# Mutations in a nanobody against a bacterial UspA domain-containing protein

The target is a bacterial UspA domain-containing protein: MALSKILVAYDGSQAGASALDLAADIAGTNPNVKVDVVNVVAIPMLTDEQLISFASVLELMERDAKELLGKAVDHLDEIGLENEVETFMLNGTDPAIEISKLADQDSYDMVVIGSRGLGGIKGYLGSVGHKLLSICSKPVLVAK

The starting nanobody, numbered sequentially along its chain: EVQLVESGGGLVQAGGSLRLSCVASGIDLSEIMVAWYRQPPGNERDWVATIYKDSGFQADSVKGRFTVSRDNAKNTLYLQMNSLEPEDTATYYCWDIDDDIWGQGTLVTVSS

Folding the sequences together gives this model.
């Protein structure tokens, strides 16, 4: 199986940073492997009226996500990755679904995730990771 | 196991105040997005307030009366409810948005 594209789900956590490192290691010396990074802004299920009230929170979250993706690219540069990198900011009510859809639609060979998000229990796979393992048609690697 | 336990509900007269608590176990509230929702009798759940990082955001219907806050040392989310009205009568829930985990709820009844 020849690798061409790896998708990393990055949330700014330490486990997420390990996912960036793992993806860069997998790309190795092959400069033709694209290493892309996605962040999904999780939106609660809201009525249309409630979404209007939530708009200022969403704008803050989207701004933070853009900054976070910039930091992910900086991290990859610092560890010496010269491969092509593209970033994606998505939003949705279910991050695992959004990540899986992107991986399928853009024909990624694998998805790399951290074992847990920002608040997750050490040693536990977070809810996004659990769901990705269940629904994603692509190989899923969990960085620790 | 991740659990959220709400408390502080009860019967209060209109104009009164209550402070609700949501104590988390198995997860660090300082590292997740957490919200208060309420379900009035016979109605669907409505968003009340969200805390994101160090900032609280409230629905327009409760802005100026309710304040969301978090005590990281106690791993507890709070909802301070002032100037309560009968329309605030509901079961109040805290929700871990990132993990899609709800507490059991605490009933608030506001009598006129």
């Amino acid at each position: 199986m020849a690798l061409s594209k790896i998708l990393v789900a990055y949330d700014g956590s330490q486990a997420g940073a390990s996912a960036l490192d793992l993806a860069a290691d997998i790309a190795g010396t092959n400069p033709n492997v694209k290493v892309d990074v996605v962040n999904v802004v999780a939106i609660p299920m809201l009525t249309d009226e409630q979404l209007i009230s939530f708009a200022s929170v969403l704008e803050l979250m989207e701004r933070d996500a853009k900054e976070l993706l910039g930091k992910a690219v900086d991290h990859l540069d610092e560890i010496g990755l010269e491969n092509e990198v593209e970033t994606f900011m998505l939003n949705g009510t279910d991050p695992a679904i959004e990540i899986s859809k992107l991986a399928d639609q853009d024909s990624y060979d694998m998805v790399v995730i951290g074992s847990r998000g920002l608040g997750g229990i050490k040693g536990y796979l977070g809810s996004v990771g659990h769901k990705l393992l269940s629904i994603c048609s692509k190989p899923v690697l969990v960085a620790k | 196991e991740v659990q959220l336990v709400e408390s502080g509900g009860g019967l209060v007269q209109a104009g009164g105040s209550l402070r609700l608590s949501c104590v988390a176990s198995g997860i660090d509230l300082s590292e997740i997005m957490v919200a208060w929702y309420r379900q009035p009798p016979g109605n669907e759940r409505d968003w009340v307030a969200t805390i994101y990082k160090d900032s609280g955001f409230q629905a327009d219907s409760v802005k100026g009366r309710f304040t969301v806050s978090r005590d990281n040392a106690k791993n507890t989310l709070y909802l301070q409810m002032n100037s309560l009205e009968p329309e605030d009568t509901a079961t109040y829930y805290c929700w871990d948005i990132d993990d899609d985990i709800w507490g059991q709820g605490t009933l608030v009844t506001v009598s006129s």

All structures and binding outcomes here are computed rather than measured.

1. The first mutation is I97L, and predicted binding holds. Ile97, in the binder's CDR3, rests against target Pro44, while leucine also reaches target Ala42 and Ile43. The wider contact brings no evident benefit, so the starting design remains the baseline.

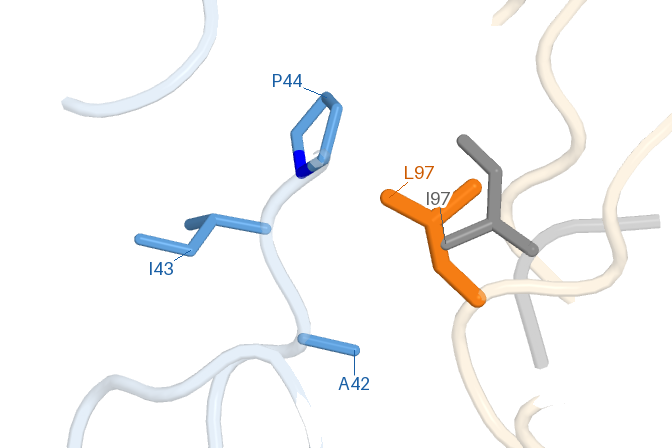
I97L beside target Ala42, Ile43 and Pro44, with the old side chain gray, the new one orange and target residues blue. Dashes in these pictures mark polar contacts in a single prediction; the text follows the consensus of the predictions, so the two can differ.

2. With W95V and I97D, the modelled association seems to hold. Both CDR3 residues originally lie against target Pro44. Asp97 still does, but the smaller Val95 has no steady partner, and framework Tyr37 loses its hydrogen bond to the backbone of target Met45. The contacts do not explain why these losses are tolerated. Neither mutation is kept.

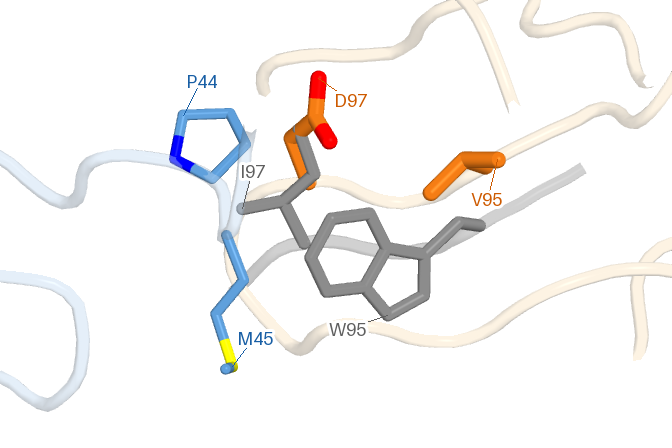
I97D and W95V with target Pro44 and Met45.

3. The binder is modified through E31V and D99N, and its predicted affinity holds steady. In CDR1, Glu31 only grazes target Leu118 and Gly119, whereas valine settles against Leu118. In CDR3, Asn99 turns a marginal contact with target Ser127 into a backbone hydrogen bond. These gains appear to count for little, and the baseline stands.

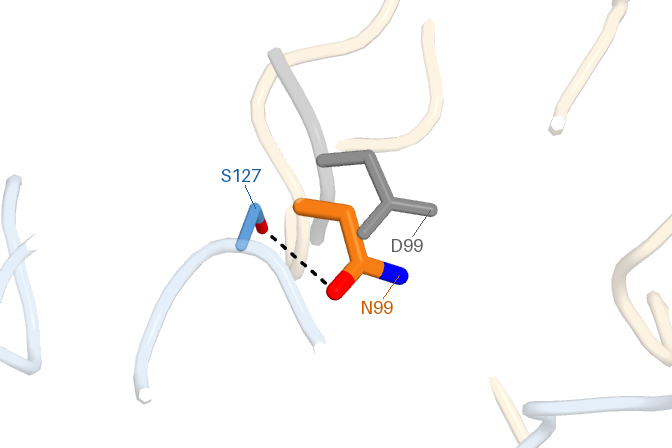
D99N with target Ser127.

4. With M33A and F57D, the modelled complex seems more tightly bound. In CDR1, Ala33 keeps methionine's contact with target Met61 but gives up Phe54. In CDR2, Phe57 lies on target Val57 and Leu60, whereas aspartate fits against Ser53, Phe54, Ser56 and Val57, hydrogen bonding to the Ser56 side chain and the backbone of Ala55, Ser56 and Val57. The pose shifts, and binder Ser55 now meets the target too. A carboxylate suits exposed backbone amides in this helical stretch, which may explain the gain, although the mutations are not separated here. Both enter the baseline.

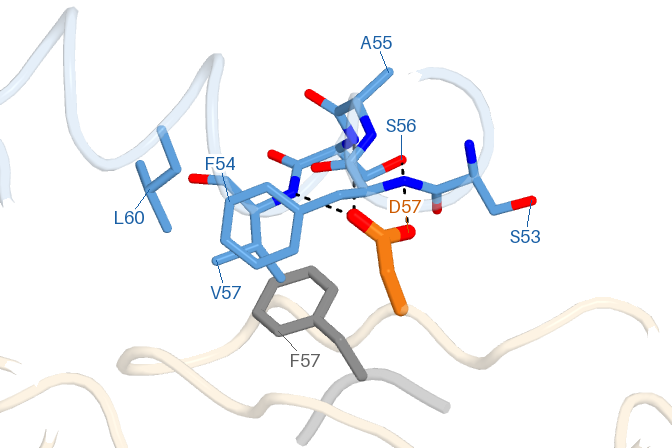
F57D with target Ser53 through Val57 and Leu60.

5. Next comes S55V, and predicted binding improves. Binder Ser55 hydrogen bonds to the backbone of target Ser56 and touches Val57 and Leu60. Valine gives up that bond and sits against all of these residues, while binder Asp57 loses its bond to target Ala55. Covering the nonpolar patch probably outweighs the polar losses. Val55 is carried forward.

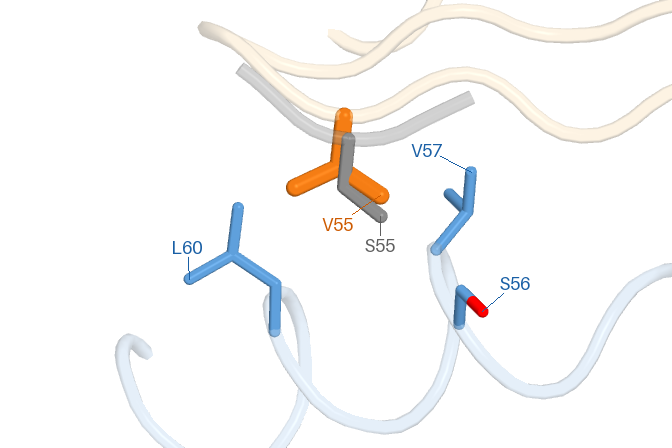
S55V with target Ser56, Val57 and Leu60.

6. With Q58Y and I97V, the computed association seems to improve. Binder Tyr58, like the glutamine before it, only brushes target Ser53, and Val97 covers target Ala42, Ile43 and Pro44 just as Ile97 does in this baseline. Binder Asp57 regains its bond to the backbone of target Ala55, but the mutated residues' own contacts offer no explanation. Both mutations join the baseline.

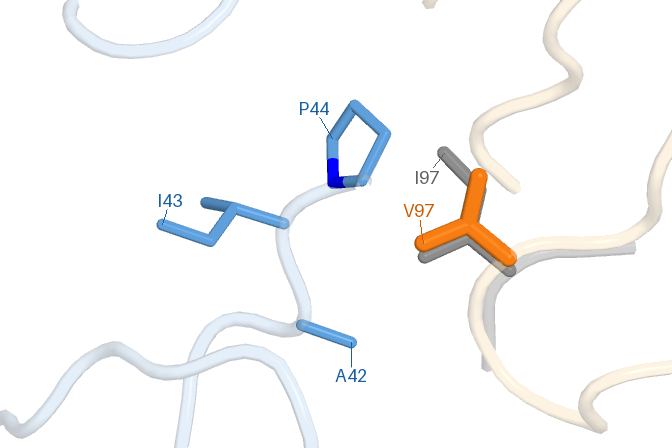
I97V with target Ala42, Ile43 and Pro44.

7. The binder is altered through D57E, and its predicted affinity falls sharply. Glutamate keeps aspartate's packing and its bond to the side chain of target Ser56, but loses the backbone bonds to Ala55, Ser56 and Val57. A new contact between binder Lys53 and target Leu60 does not compensate. The charge is unchanged, so the extra methylene probably carries the carboxylate out of register with the backbone. Asp57 stays.

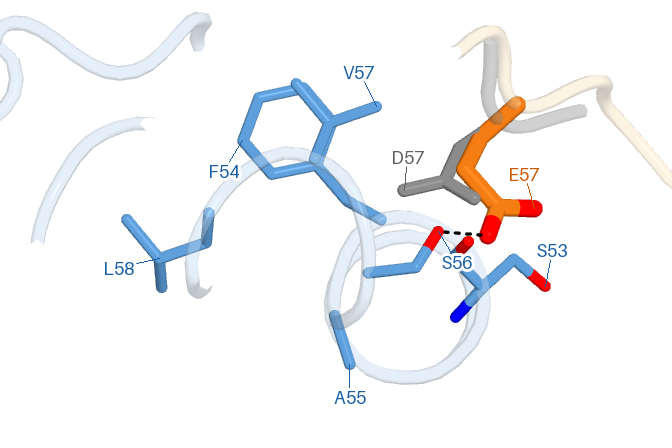
D57E with target Ser53 through Leu58.

8. With K53F and D98N, the predicted complex seems more loosely bound. In CDR2, Lys53 forms a salt bridge with target Asp64, which phenylalanine exchanges for contact with Leu60. In CDR3, Asp98 skims target Ala42, Ser127 and Val128, and asparagine skims only Ala42 and Val128. The lost salt bridge is the likelier cause, though this pair cannot establish that. The baseline is unchanged.

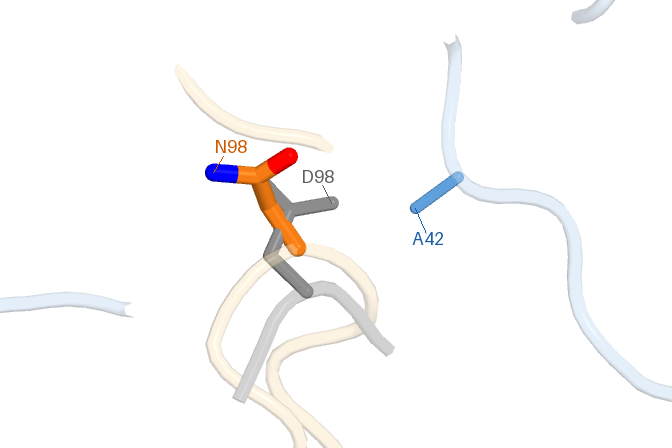
D98N with target Ala42.

9. Here the mutation is T50S, and computed binding holds. Either CDR2 side chain lies against target Phe54, suggesting that threonine's methyl group is dispensable. A salt bridge also appears between binder Asp99 and target Arg116, without a net gain. The baseline keeps Thr50.

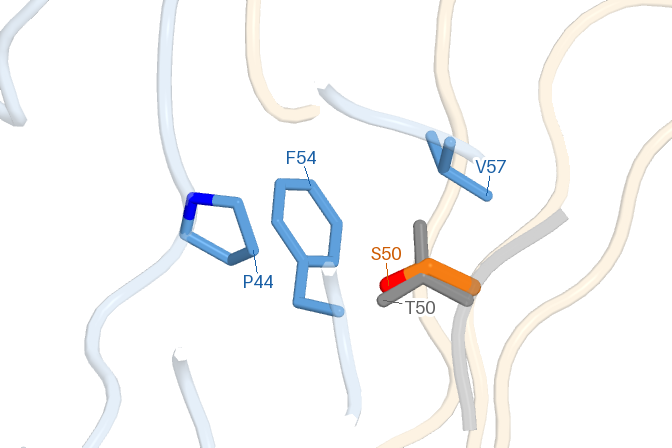
T50S with target Pro44, Phe54 and Val57.

10. With Y52T, the predicted association seems to deteriorate greatly. Tyr52, in CDR2, lies across target Leu60, Met61 and Asp64 and hydrogen bonds to Asp64. The threonine design cannot be placed reliably on the target, so its contacts are unknown. Presumably such a short side chain replaces neither the ring's surface nor the reach of its hydroxyl. Tyr52 is retained.

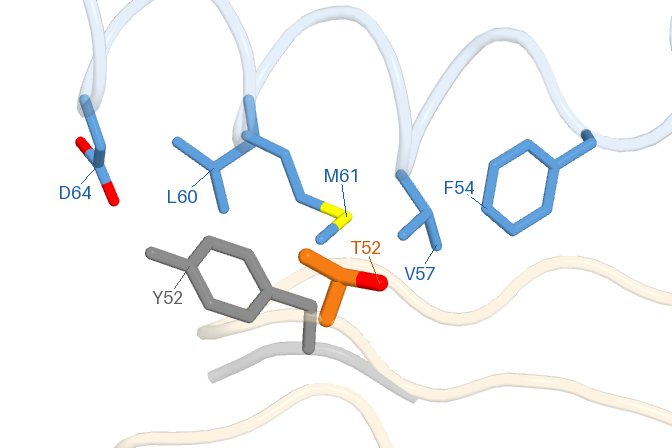
Y52T laid onto the baseline pose, with target Phe54, Val57, Leu60, Met61 and Asp64.

11. The binder is changed through A33K and D57F, and its expected affinity falls steeply. Lys33 adds target Ala42 to alanine's contact with Met61. Phe57 touches only target Val57, with all of aspartate's hydrogen bonds gone, and binder Val55 comes away from target Ser56, Val57 and Leu60. Disruption of CDR2 is a plausible cause, though a charge beside target Met61 may also cost something. Both mutations are dropped.

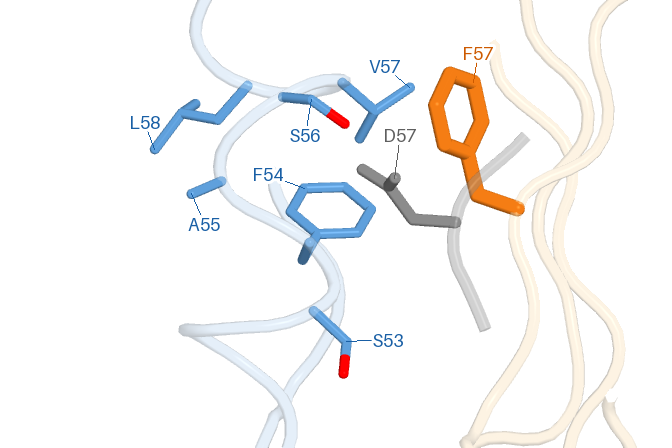
D57F with target Ser53 through Leu58.

12. With D57H, the modelled complex seems far more loosely bound. Histidine contacts target Ser53, Phe54 and Val57 and bonds to the backbone of Ser53 and Phe54, abandoning aspartate's bonds to Ala55, Ser56 and Val57. Binder Asp46 also loses its hydrogen bond to target Gln50, while binder Trp47 and Val55 part from target Ser53 and Ser56, respectively. Hydrogen bonding alone appears insufficient at a site that suits a short carboxylate. Asp57 remains.

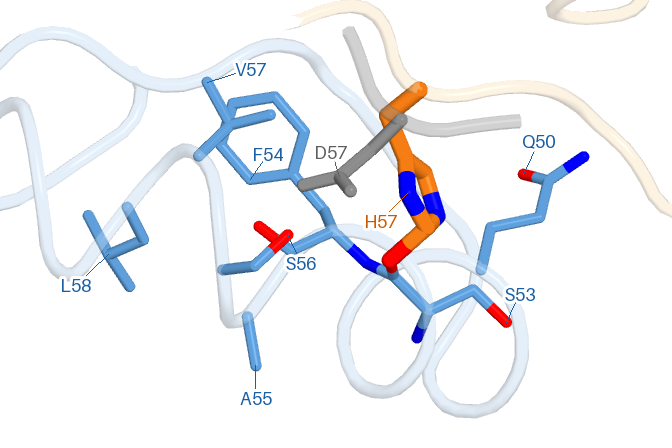
D57H with target Gln50 and Ser53 through Leu58.

13. This design carries K53R, and predicted binding holds. Arginine preserves lysine's salt bridge with target Asp64 and also leans on Leu60. Either positive side chain seems to serve, with little return from the added contact. The baseline keeps Lys53.

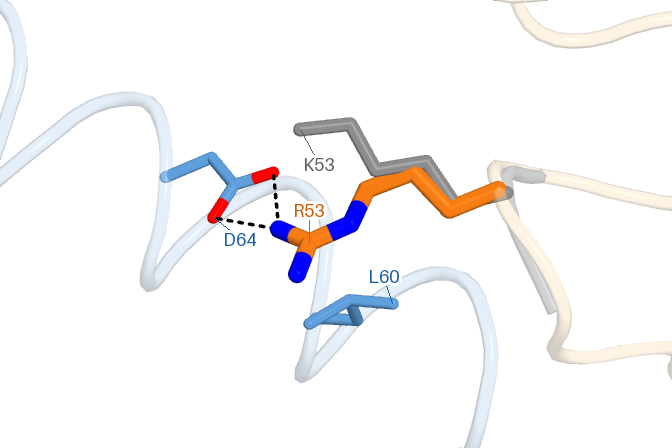
K53R with target Leu60 and Asp64.

14. With K53L, the computed association seems to deteriorate. Leucine reaches target Leu60 but cannot form the salt bridge with Asp64. Phenylalanine, arginine and leucine all touch Leu60, yet only the arginine design keeps pace with lysine, which points to charge as the useful feature. Leucine is not adopted.

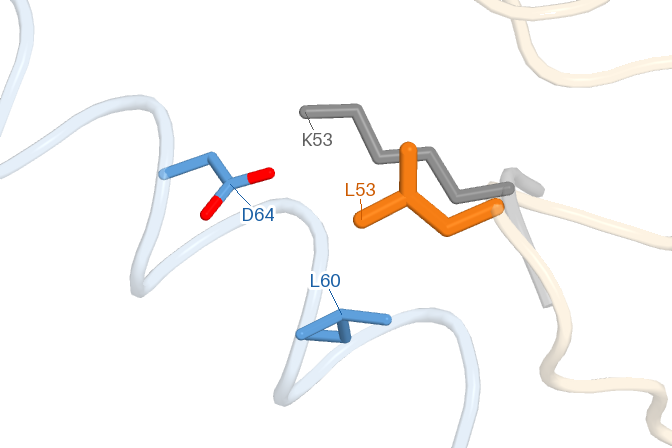
K53L with target Leu60 and Asp64.

15. The binder is modified through I32D and W95F, and its predicted affinity rises. Position 32, in CDR1, has no persistent target contact before or after. Phe95 loses tryptophan's contact with target Pro44, and binder Ala33 leaves target Met61. The contacts do not account for the improvement, and neither mutation can be credited alone. Both are kept.

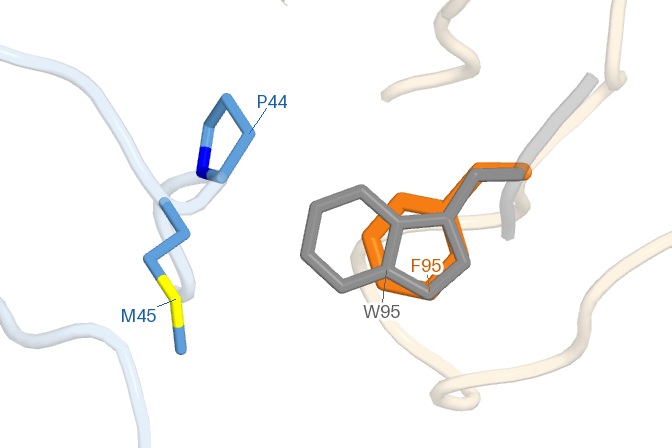
W95F with target Pro44 and Met45.

The best design overall is design 15, which carries I32D, M33A, S55V, F57D, Q58Y, W95F and I97V. Its interface is modelled with confidence, and it is predicted to bind far better than the starting nanobody.

Its sequence is: EVQLVESGGGLVQAGGSLRLSCVASGIDLSEDAVAWYRQPPGNERDWVATIYKDVGDYADSVKGRFTVSRDNAKNTLYLQMNSLEPEDTATYYCFDVDDDIWGQGTLVTVSS

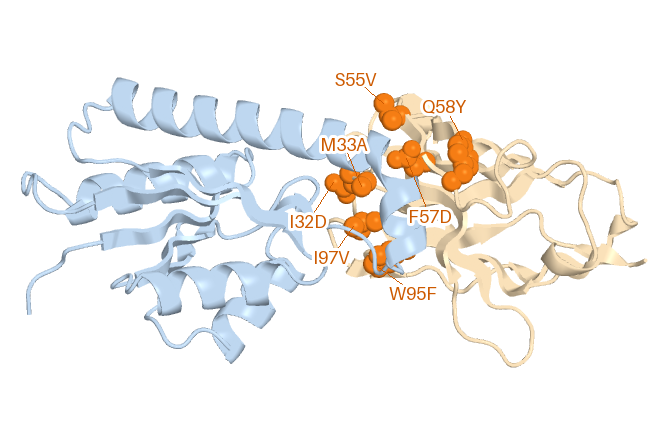
The final complex, with the target pale blue, the binder pale orange and side chains that differ from the start as orange spheres.

The predictions favor a binder whose CDR2 fits closely against the target's helical surface from Ser53 to Asp64. Binder position 57 wants aspartate, apparently the right length to bond to the backbone of target Ala55 through Val57. Position 52 favors tyrosine, spanning target Leu60 and Met61 and bonding to Asp64. Position 53 needs lysine or arginine to pair with that same aspartate, and position 55 does better with valine than serine over target Val57 and Leu60.

Around this core, framework Trp47 covers target Leu46, Gln50, Ser53 and Phe54, and framework Tyr37 engages target Pro44 and Met45, though neither is tested by mutation. Binder position 50 accepts threonine or serine, and CDR3 positions 95 and 97 seem permissive. The mutations M33A, Q58Y, I97V, I32D and W95F are supported only in the pairs in which they arrive.

The predictions argue against glutamate or a bulky ring at binder position 57, shortening Tyr52 to threonine, and trading the positive charge at position 53 for a hydrophobic contact.